Scientist: The target is a nucleotidyl transferase of the AbiEii/AbiGii toxin family, from Actinomycetes: MQAAEKLHAYSRTYEGGRVSSRAKDLVDLALIAHLFTLDADQLRRAIEDEFAARATHKKPQHLPPSPEQWREPFGQLAAAVGLDRDLDVGRGAAAAMFDPILKHQIQAGTWSPETQQWTNITTS

The starting binder is an antibody Fv: VH: EVHLQQSGPELVKPGASVKMSCKTSGYTFTLHNLHWMKQSHGKSLEWIGGIYPGSGRATYNQKFKVRATLTVGRSSSTAYMDLRSLTSEDSAVYYCVRINELLRTYSAVWGAGTTVTVSS VL: DIVLTQSPGSLTVSLGQRATISCRASESVTFGRFSFMHWYQQKPGQSPKLLIYRGSNLSFGIPARFNGSGSGTDFALTINPVEADDVATYFCQQSLKTPLTFGGGTKLEIK

In silico complex, binder last:
């Protein structure tokens, strides 16, 4: 539901946000990856609809990298919600969920927050 | 089930280097940090460092940064630690540990340890 | 570095009694509503075993006679009642900041 909105906010590439606000967007994506069972087709459509509706920037082809300067504010924000403080772990969790969709590597499947994997997949 | 299989004991001379391994199974190797801990006989534990296998990025305790190197082989799901310029104070058991921090839970899976003995 | 000071260094109790081990951190290891303090049991020749995570939560398969408490800088592990299988060394460990650090350990013995 909110996954597409958070991806759109995270992937904004121009200079308008504070480092802590940008790190918070990644914490939110990592939370979604740990909390929600998601359908691949529903997530794909929600992402396409969000980027069409809020055309401030182009849909990315992969989760954008996290600059090193986010490490400290990410760690504090992740700790506050009980996630791993390591920026790499947080980005890795979000990328494991979004990248297969953004790269069109799967057509159907179910995201398992428990195993951190797409399951029952049909590849594109 | 998560399993960490560490390499066997090492007997080395002062000034030498040792490279030990930690082969993992039962989880996605590239998504979780692996940590290395040192325990001298009868003593507490010291954190040497951690590595994120997805990127190969390592973070070190400053005490060990000059002499320790953490690496991974992604295709073999194996982490490595190279420890250089050994002295008798490096005689210890060395553990690899996978720490998994989920929203409201925390788990740590430890290898059985690699015993390093430095003798002249 | 966050220094963890355990007390006592060793503890001898009778079977069936309560044992309490304290761990004091040099700075708070509580952030938000989460305490980043963990407790391990280590028997001779074995790797450490996680008992308590995040201050007060039992790890999988750990008996309810183990109890963690505290917040901020002051934490305790209570074993009640103490059983023969509890003879071990116990360590606290914080994960809020790197380097990860451990307490000096407390040996528990039964008289």
């Amino acid at each position: 539901m909110q996954a597409a909105e958070k991806l759109h906010a995270y992937s904004r590439t121009y200079e308008g946000g504070r480092v802590s606000s940008r790190a918070k967007d990644l914490v939110d994506l990592a939370l979604i990856a740990h909390l929600f069972t998601l359908d691949a087709d529903q997530l794909r459509r929600a992402i396409e609809d969000e980027f069409a509706a809020r055309a401030t920037h182009k849909k990315p082809q992969h989760l954008p990298p996290s600059p090193e300067q986010w490490r400290e504010p990410f760690g504090q924000l992740a700790a506050a919600v009980g996630l791993d403080r390591d920026l790499d772990v947080g980005r890795g969790a979000a990328a494991a969920m979004f990248d297969p969709i953004l790269k069109h590597q799967i057509q159907a499947g179910t995201w398992s927050p428990e195993t951190q994997q797409w399951t029952n997949i049909t590849t594109s | 089930e998560v399993h960490l299989q560490q390499s066997g004991p090492e007997l080395v001379k002062p000034g030498a280097s040792v490279k030990m391994s930690c082969k993992t199974s039962g989880y996605t190797f590239t998504l979780h940090n692996l940590h290395w801990m040192k325990q001298s006989h009868g003593k507490s534990l010291e954190w040497i460092g951690g590595i994120y296998p997805g990127s190969g990025r390592a973070t070190y305790n400053q005490k060990f940064k000059v002499r320790a190197t953490l690496t991974v082989g992604r295709s073999s799901s194996t982490a490595y630690m190279d420890l250089r310029s050994l002295t008798s104070e490096d005689s210890a058991v060395y553990y690899c540990v996978r720490i998994n921090e989920l929203l409201r839970t925390y788990s740590a899976v430890w290898g059985a340890g690699t015993t390093v003995t430095v003798s002249s | 570095d966050i220094v963890l000071t355990q007390s006592p260094g060793s503890l001898t109790v009778s079977l069936g009694q309560r044992a309490t081990i304290s761990c004091r951190a040099s700075e708070s290891v509580t952030f938000g509503r989460f305490s980043f303090m963990h407790w391990y049991q280590q028997k001779p020749g074995q790797s450490p075993k996680l008992l308590i995570y995040r201050g007060s939560n039992l790890s999988f398969g750990i008996p309810a006679r183990f109890n963690g408490s505290g917040s901020g800088t002051d934490f305790a592990l209570t074993i009640n009642p103490v059983e023969a299988d509890d003879v071990a060394t116990y360590f606290c460990q914080q994960s809020l900041k790197t380097p990860l650090t451990f307490g000096g350990g407390t040996k528990l013995e039964i008289k």

Where do they meet?

Colleague: On a patch of helices and loops. I mark antibody residues H: or L:, numbered sequentially along each chain, and leave target residues unprefixed. The light chain covers A79 to G82 and R85. CDR-H3 meets H34, L35 and D84, while the other heavy loops reach D86, D88, V89, R71, G92, A96 and Q117. All structures and binding effects here come from calculation, not experiment.

Scientist: What does H:Y52R/H:R57K do in CDR-H2?

Colleague: Computed binding goes down. H:Y52 originally lies against D88 and V89 and hydrogen-bonds to the D88 backbone, while H:R57 touches R71 despite their shared positive charge. The candidate cannot be placed reliably, so its new contacts are unknown, and neither replacement can be blamed alone.

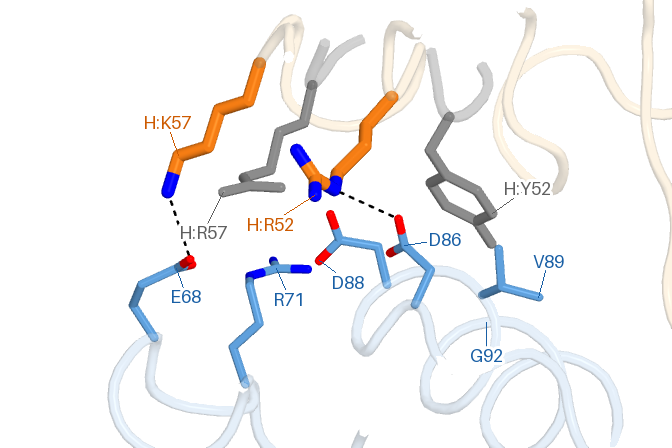
H:Y52R/H:R57K is shown with old side chains in gray, new ones in orange, and target residues including R71, D88 and V89 in blue. Only one of the repeated predictions is pictured each time, with dashes for its possible hydrogen bonds; the discussion ignores those that don't recur across predictions.

Scientist: And H:Y52W/H:L103W?

Colleague: It ranks far lower than the start. H:L103, in CDR-H3, normally rests on L35. Tryptophan is bulkier than either original residue, so crowding is plausible, but there is no trustworthy pose to confirm it.

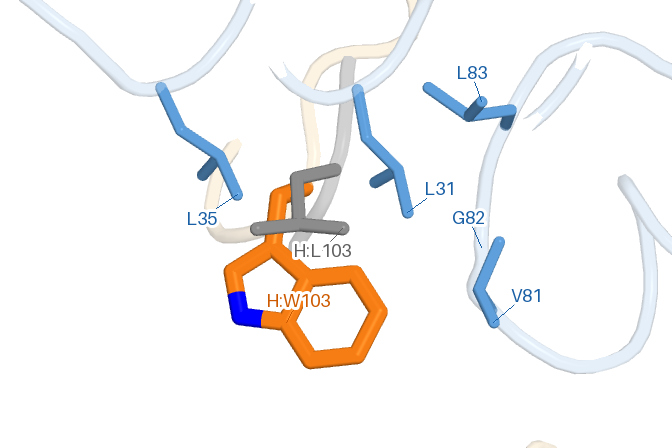
H:L103W is shown with target residues L31, L35 and V81 to L83.

Scientist: What about H:L102I, also in CDR-H3?

Colleague: It is predicted to be harmless, with no real gain. Isoleucine, similarly sized and nonpolar, touches H34 just as leucine does. A backbone hydrogen bond appears between H:L103 and G82 without shifting the ranking, so the start remains the working design.

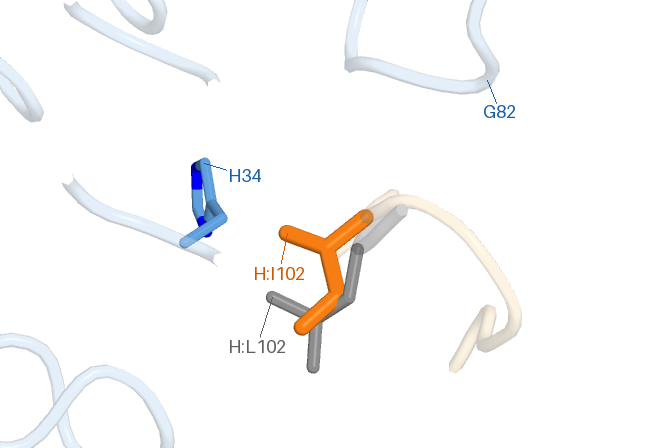
H:L102I appears beside target residues H34 and G82.

Scientist: How does H:R57K/L:L96F fare?

Colleague: It comes out behind in the prediction. Lysine keeps the positive charge but lacks the flat guanidinium group of the arginine beside R71. L:L96, in CDR-L3, bonds to R85 through its backbone, which phenylalanine could also do. With the pose uncertain, the contacts don't explain the loss.

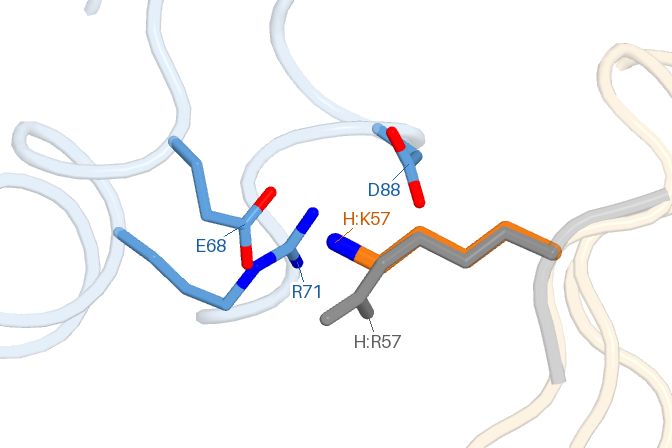
H:R57K is laid onto the earlier design's pose, near target residues E68, R71 and D88.

Scientist: What happens with L:F31A in CDR-L1?

Colleague: Computed binding goes up, and this becomes the working design. Phenylalanine lies against A79 and A80, whereas alanine touches only A79. Less contact doesn't itself explain a gain, though perhaps the large ring fits awkwardly against this helix.

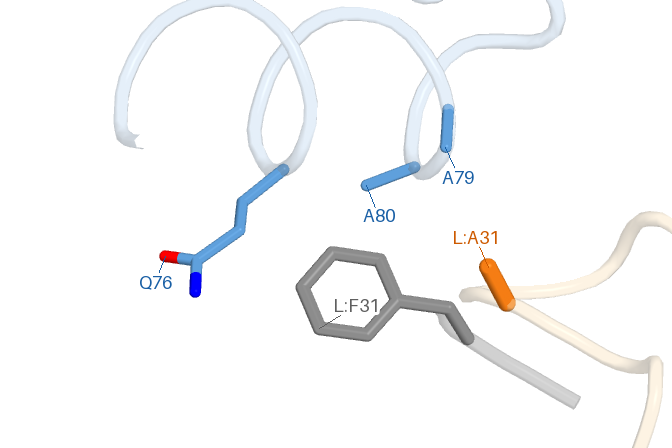
L:F31A is shown with target residues Q76, A79 and A80.

Scientist: And H:E101Y in CDR-H3?

Colleague: Predicted binding is stronger, so it is carried forward too. Glutamate puts a negative charge beside the equally negative D84. Tyrosine keeps contact with D84 while being neutral, and its backbone hydrogen-bonds to H34. Relief of repulsion is the likely reason.

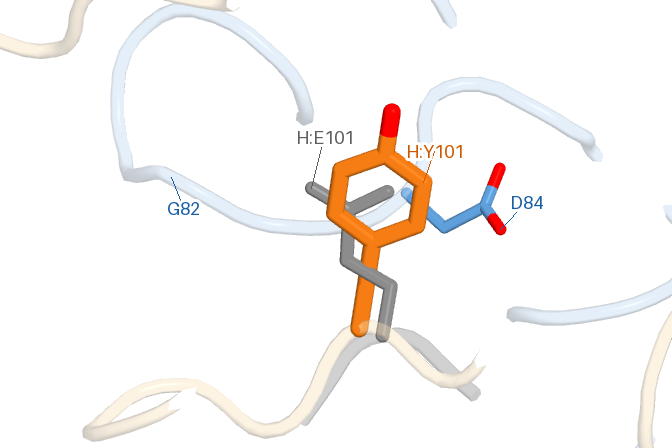
H:E101Y appears with target residues G82 and D84.

Scientist: What does H:R57F/L:R54Q do?

Colleague: Computed binding drops sharply. In the working design, H:R57 forms a salt bridge with E68 as well as touching R71, and L:R54, in CDR-L2, hydrogen-bonds to the G82 backbone. Phenylalanine cannot form a salt bridge, and the shorter glutamine may not reach G82. Either could matter, but the candidate has no dependable pose. Both arginines stay.

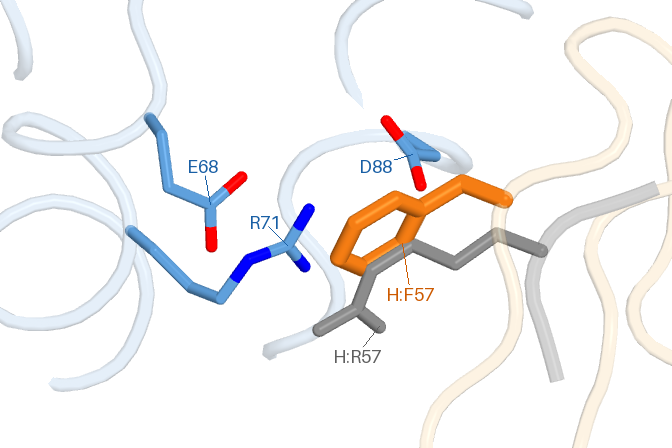
H:R57F is shown near target residues E68, R71 and D88.

Scientist: How about H:Y101F/L:L96Q?

Colleague: It ranks about level and isn't kept. H:F101 sits against L83 and D84, without the backbone bond to H34. L:Q96 retains the backbone bond to R85 and adds one from its side chain. Nearby, H:L102 gains contact with H34 and Q116, while H:L103 loses the target's L31. The tyrosine hydroxyl seems dispensable, although the replacements could offset each other.

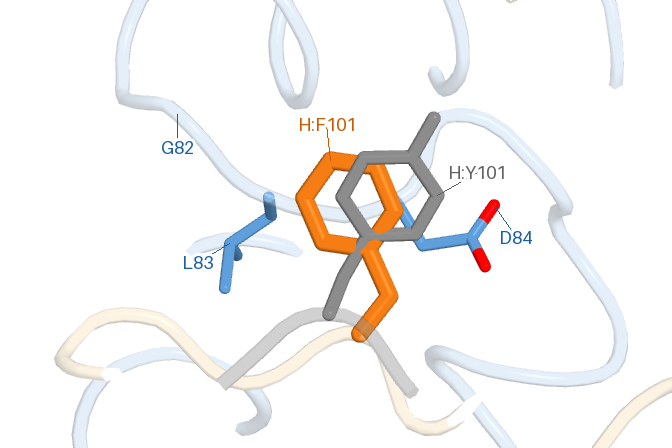
H:Y101F appears with target residues G82, L83 and D84.

Scientist: And H:L103P?

Colleague: It comes out ahead in the prediction and joins the working design. By now leucine touches L31, H34, L35, G82 and L83, and proline keeps all but G82. Other contacts form around it: H:L102 with H34, H:R104 with L35, and L:F36 with G82. Proline restricts the backbone, so it may hold CDR-H3 in a shape that suits this largely nonpolar patch.

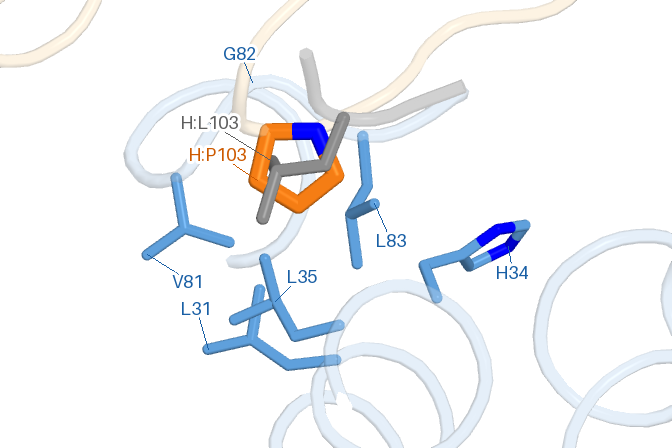
H:L103P is shown among target residues including L31, H34, L35 and L83.

Scientist: What comes of H:L102R/L:F36Y?

Colleague: The pair is predicted to be helpful, and both are kept. Arginine preserves leucine's contact with H34 and hydrogen-bonds to the backbones of H34 and P113, while its own backbone bonds to that of G82. In CDR-L1, phenylalanine only rests against A79 and G82, whereas tyrosine stays on A79 and hydrogen-bonds to both backbones. Each replacement offers partners to the target's polar main chain, and this candidate alone can't apportion the credit.

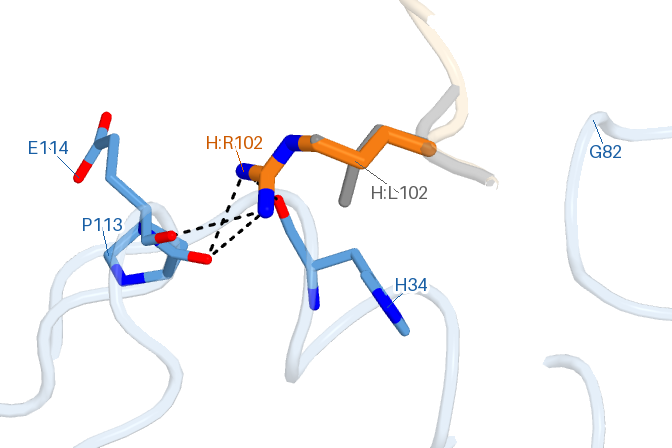
H:L102R appears with target residues H34, G82, P113 and E114.

Scientist: What if H:R102Q follows?

Colleague: Computed binding hardly moves. Glutamine keeps the backbone bond with G82 but loses arginine's contacts with H34 and P113, which suggests that those add little. H:R102 stays.

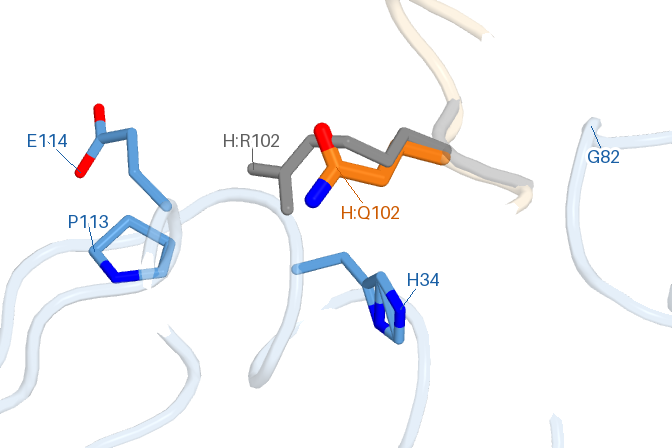
H:R102Q is shown near target residues H34, G82 and P113.

Scientist: And H:R102S?

Colleague: That is predicted to be neutral. The small serine touches H34 but makes none of arginine's hydrogen bonds. Elsewhere, H:R104 gains a bond to the L35 backbone and H:P103 loses the target's L31. The working design is unchanged.

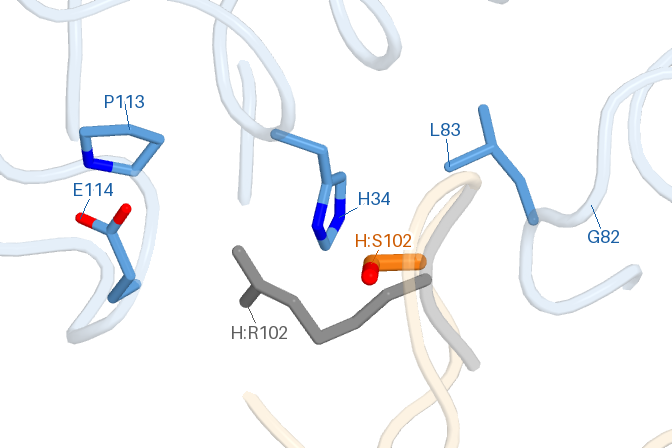
H:R102S appears with target residues including H34, G82, L83 and P113.

Scientist: How does H:R102Y compare?

Colleague: It ranks about the same and isn't adopted. Tyrosine leans on H34, also without those hydrogen bonds. Such tolerance points toward L:F36Y as the source of the earlier gain, although removing leucine at H:102 might have contributed.

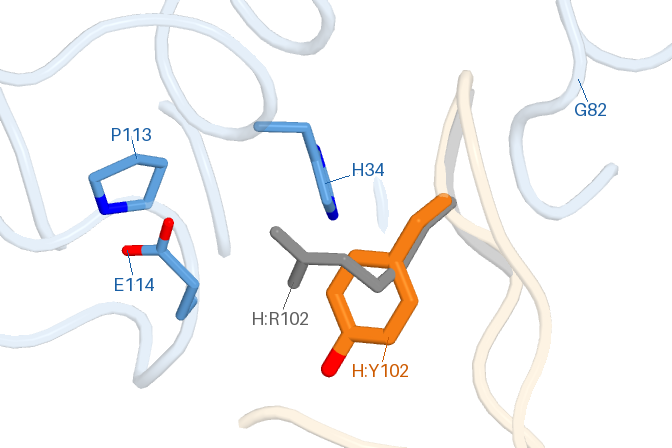
H:R102Y is shown beside target residues H34, G82 and P113.

Scientist: What about H:P103A/L:Y36V?

Colleague: Predicted binding is weaker. Of proline's contacts, alanine retains only L35, though it adds a backbone bond with G82. Valine, short and lacking a hydroxyl, makes no lasting contact with the target. H:R102 also loses its hydrogen bonds to H34, G82 and P113. Reduced packing and the missing tyrosine bonds are both plausible causes, and they can't be separated here.

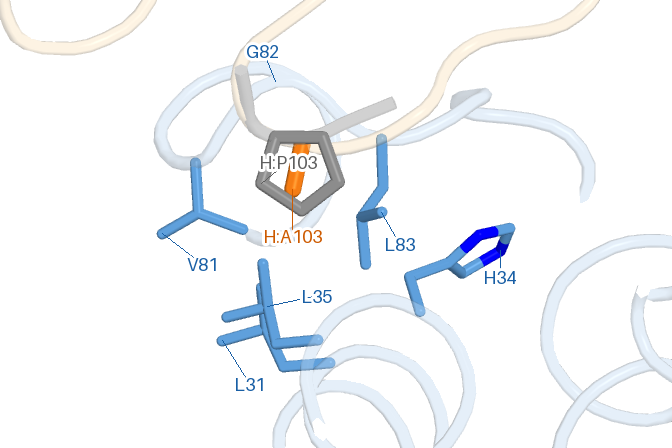
H:P103A appears among target residues including L31, H34, L35 and G82.

Scientist: Which design ranks highest overall?

Colleague: The one carrying H:E101Y/H:L102R/H:L103P and L:F31A/L:F36Y. Its predicted binding is far stronger than the start's, and its interface is modelled with confidence. Its sequence is: VH: EVHLQQSGPELVKPGASVKMSCKTSGYTFTLHNLHWMKQSHGKSLEWIGGIYPGSGRATYNQKFKVRATLTVGRSSSTAYMDLRSLTSEDSAVYYCVRINYRPRTYSAVWGAGTTVTVSS VL: DIVLTQSPGSLTVSLGQRATISCRASESVTAGRFSYMHWYQQKPGQSPKLLIYRGSNLSFGIPARFNGSGSGTDFALTINPVEADDVATYFCQQSLKTPLTFGGGTKLEIK

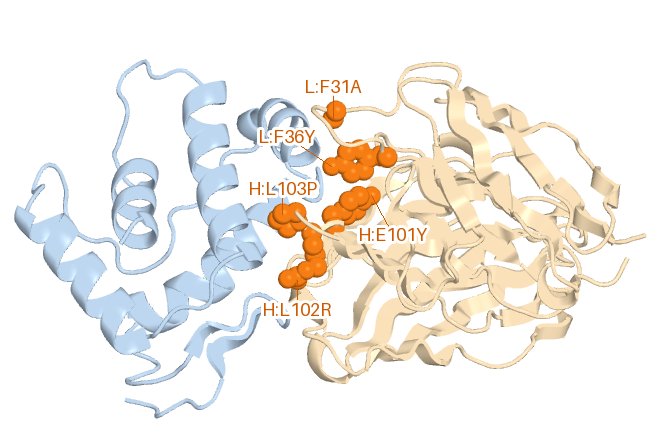
The whole final complex is shown with the target in pale blue, the binder in pale orange, and side chains that differ from the start as orange spheres.

Scientist: So what does this target want from a binder?

Colleague: The predictions favor a neutral aromatic at H:101 beside D84, proline at H:103 against L31, H34, L35 and L83, and a small residue at L:31 facing A79. They probably also favor tyrosine at L:36, bonding to the backbones of A79 and G82. H:102 accepts varied side chains, however impressive arginine's hydrogen bonds look.

They support keeping H:Y52 on D88 and V89, H:R57 by E68, and L:R54 at G82, though that evidence comes only from paired replacements. H:T28, H:L31, H:N33 and L:F34 hold their contacts but are untested. Avoid a negative charge next to D84, and be wary of tryptophans at H:52 and H:103 together, or of shrinking both H:103 and L:36.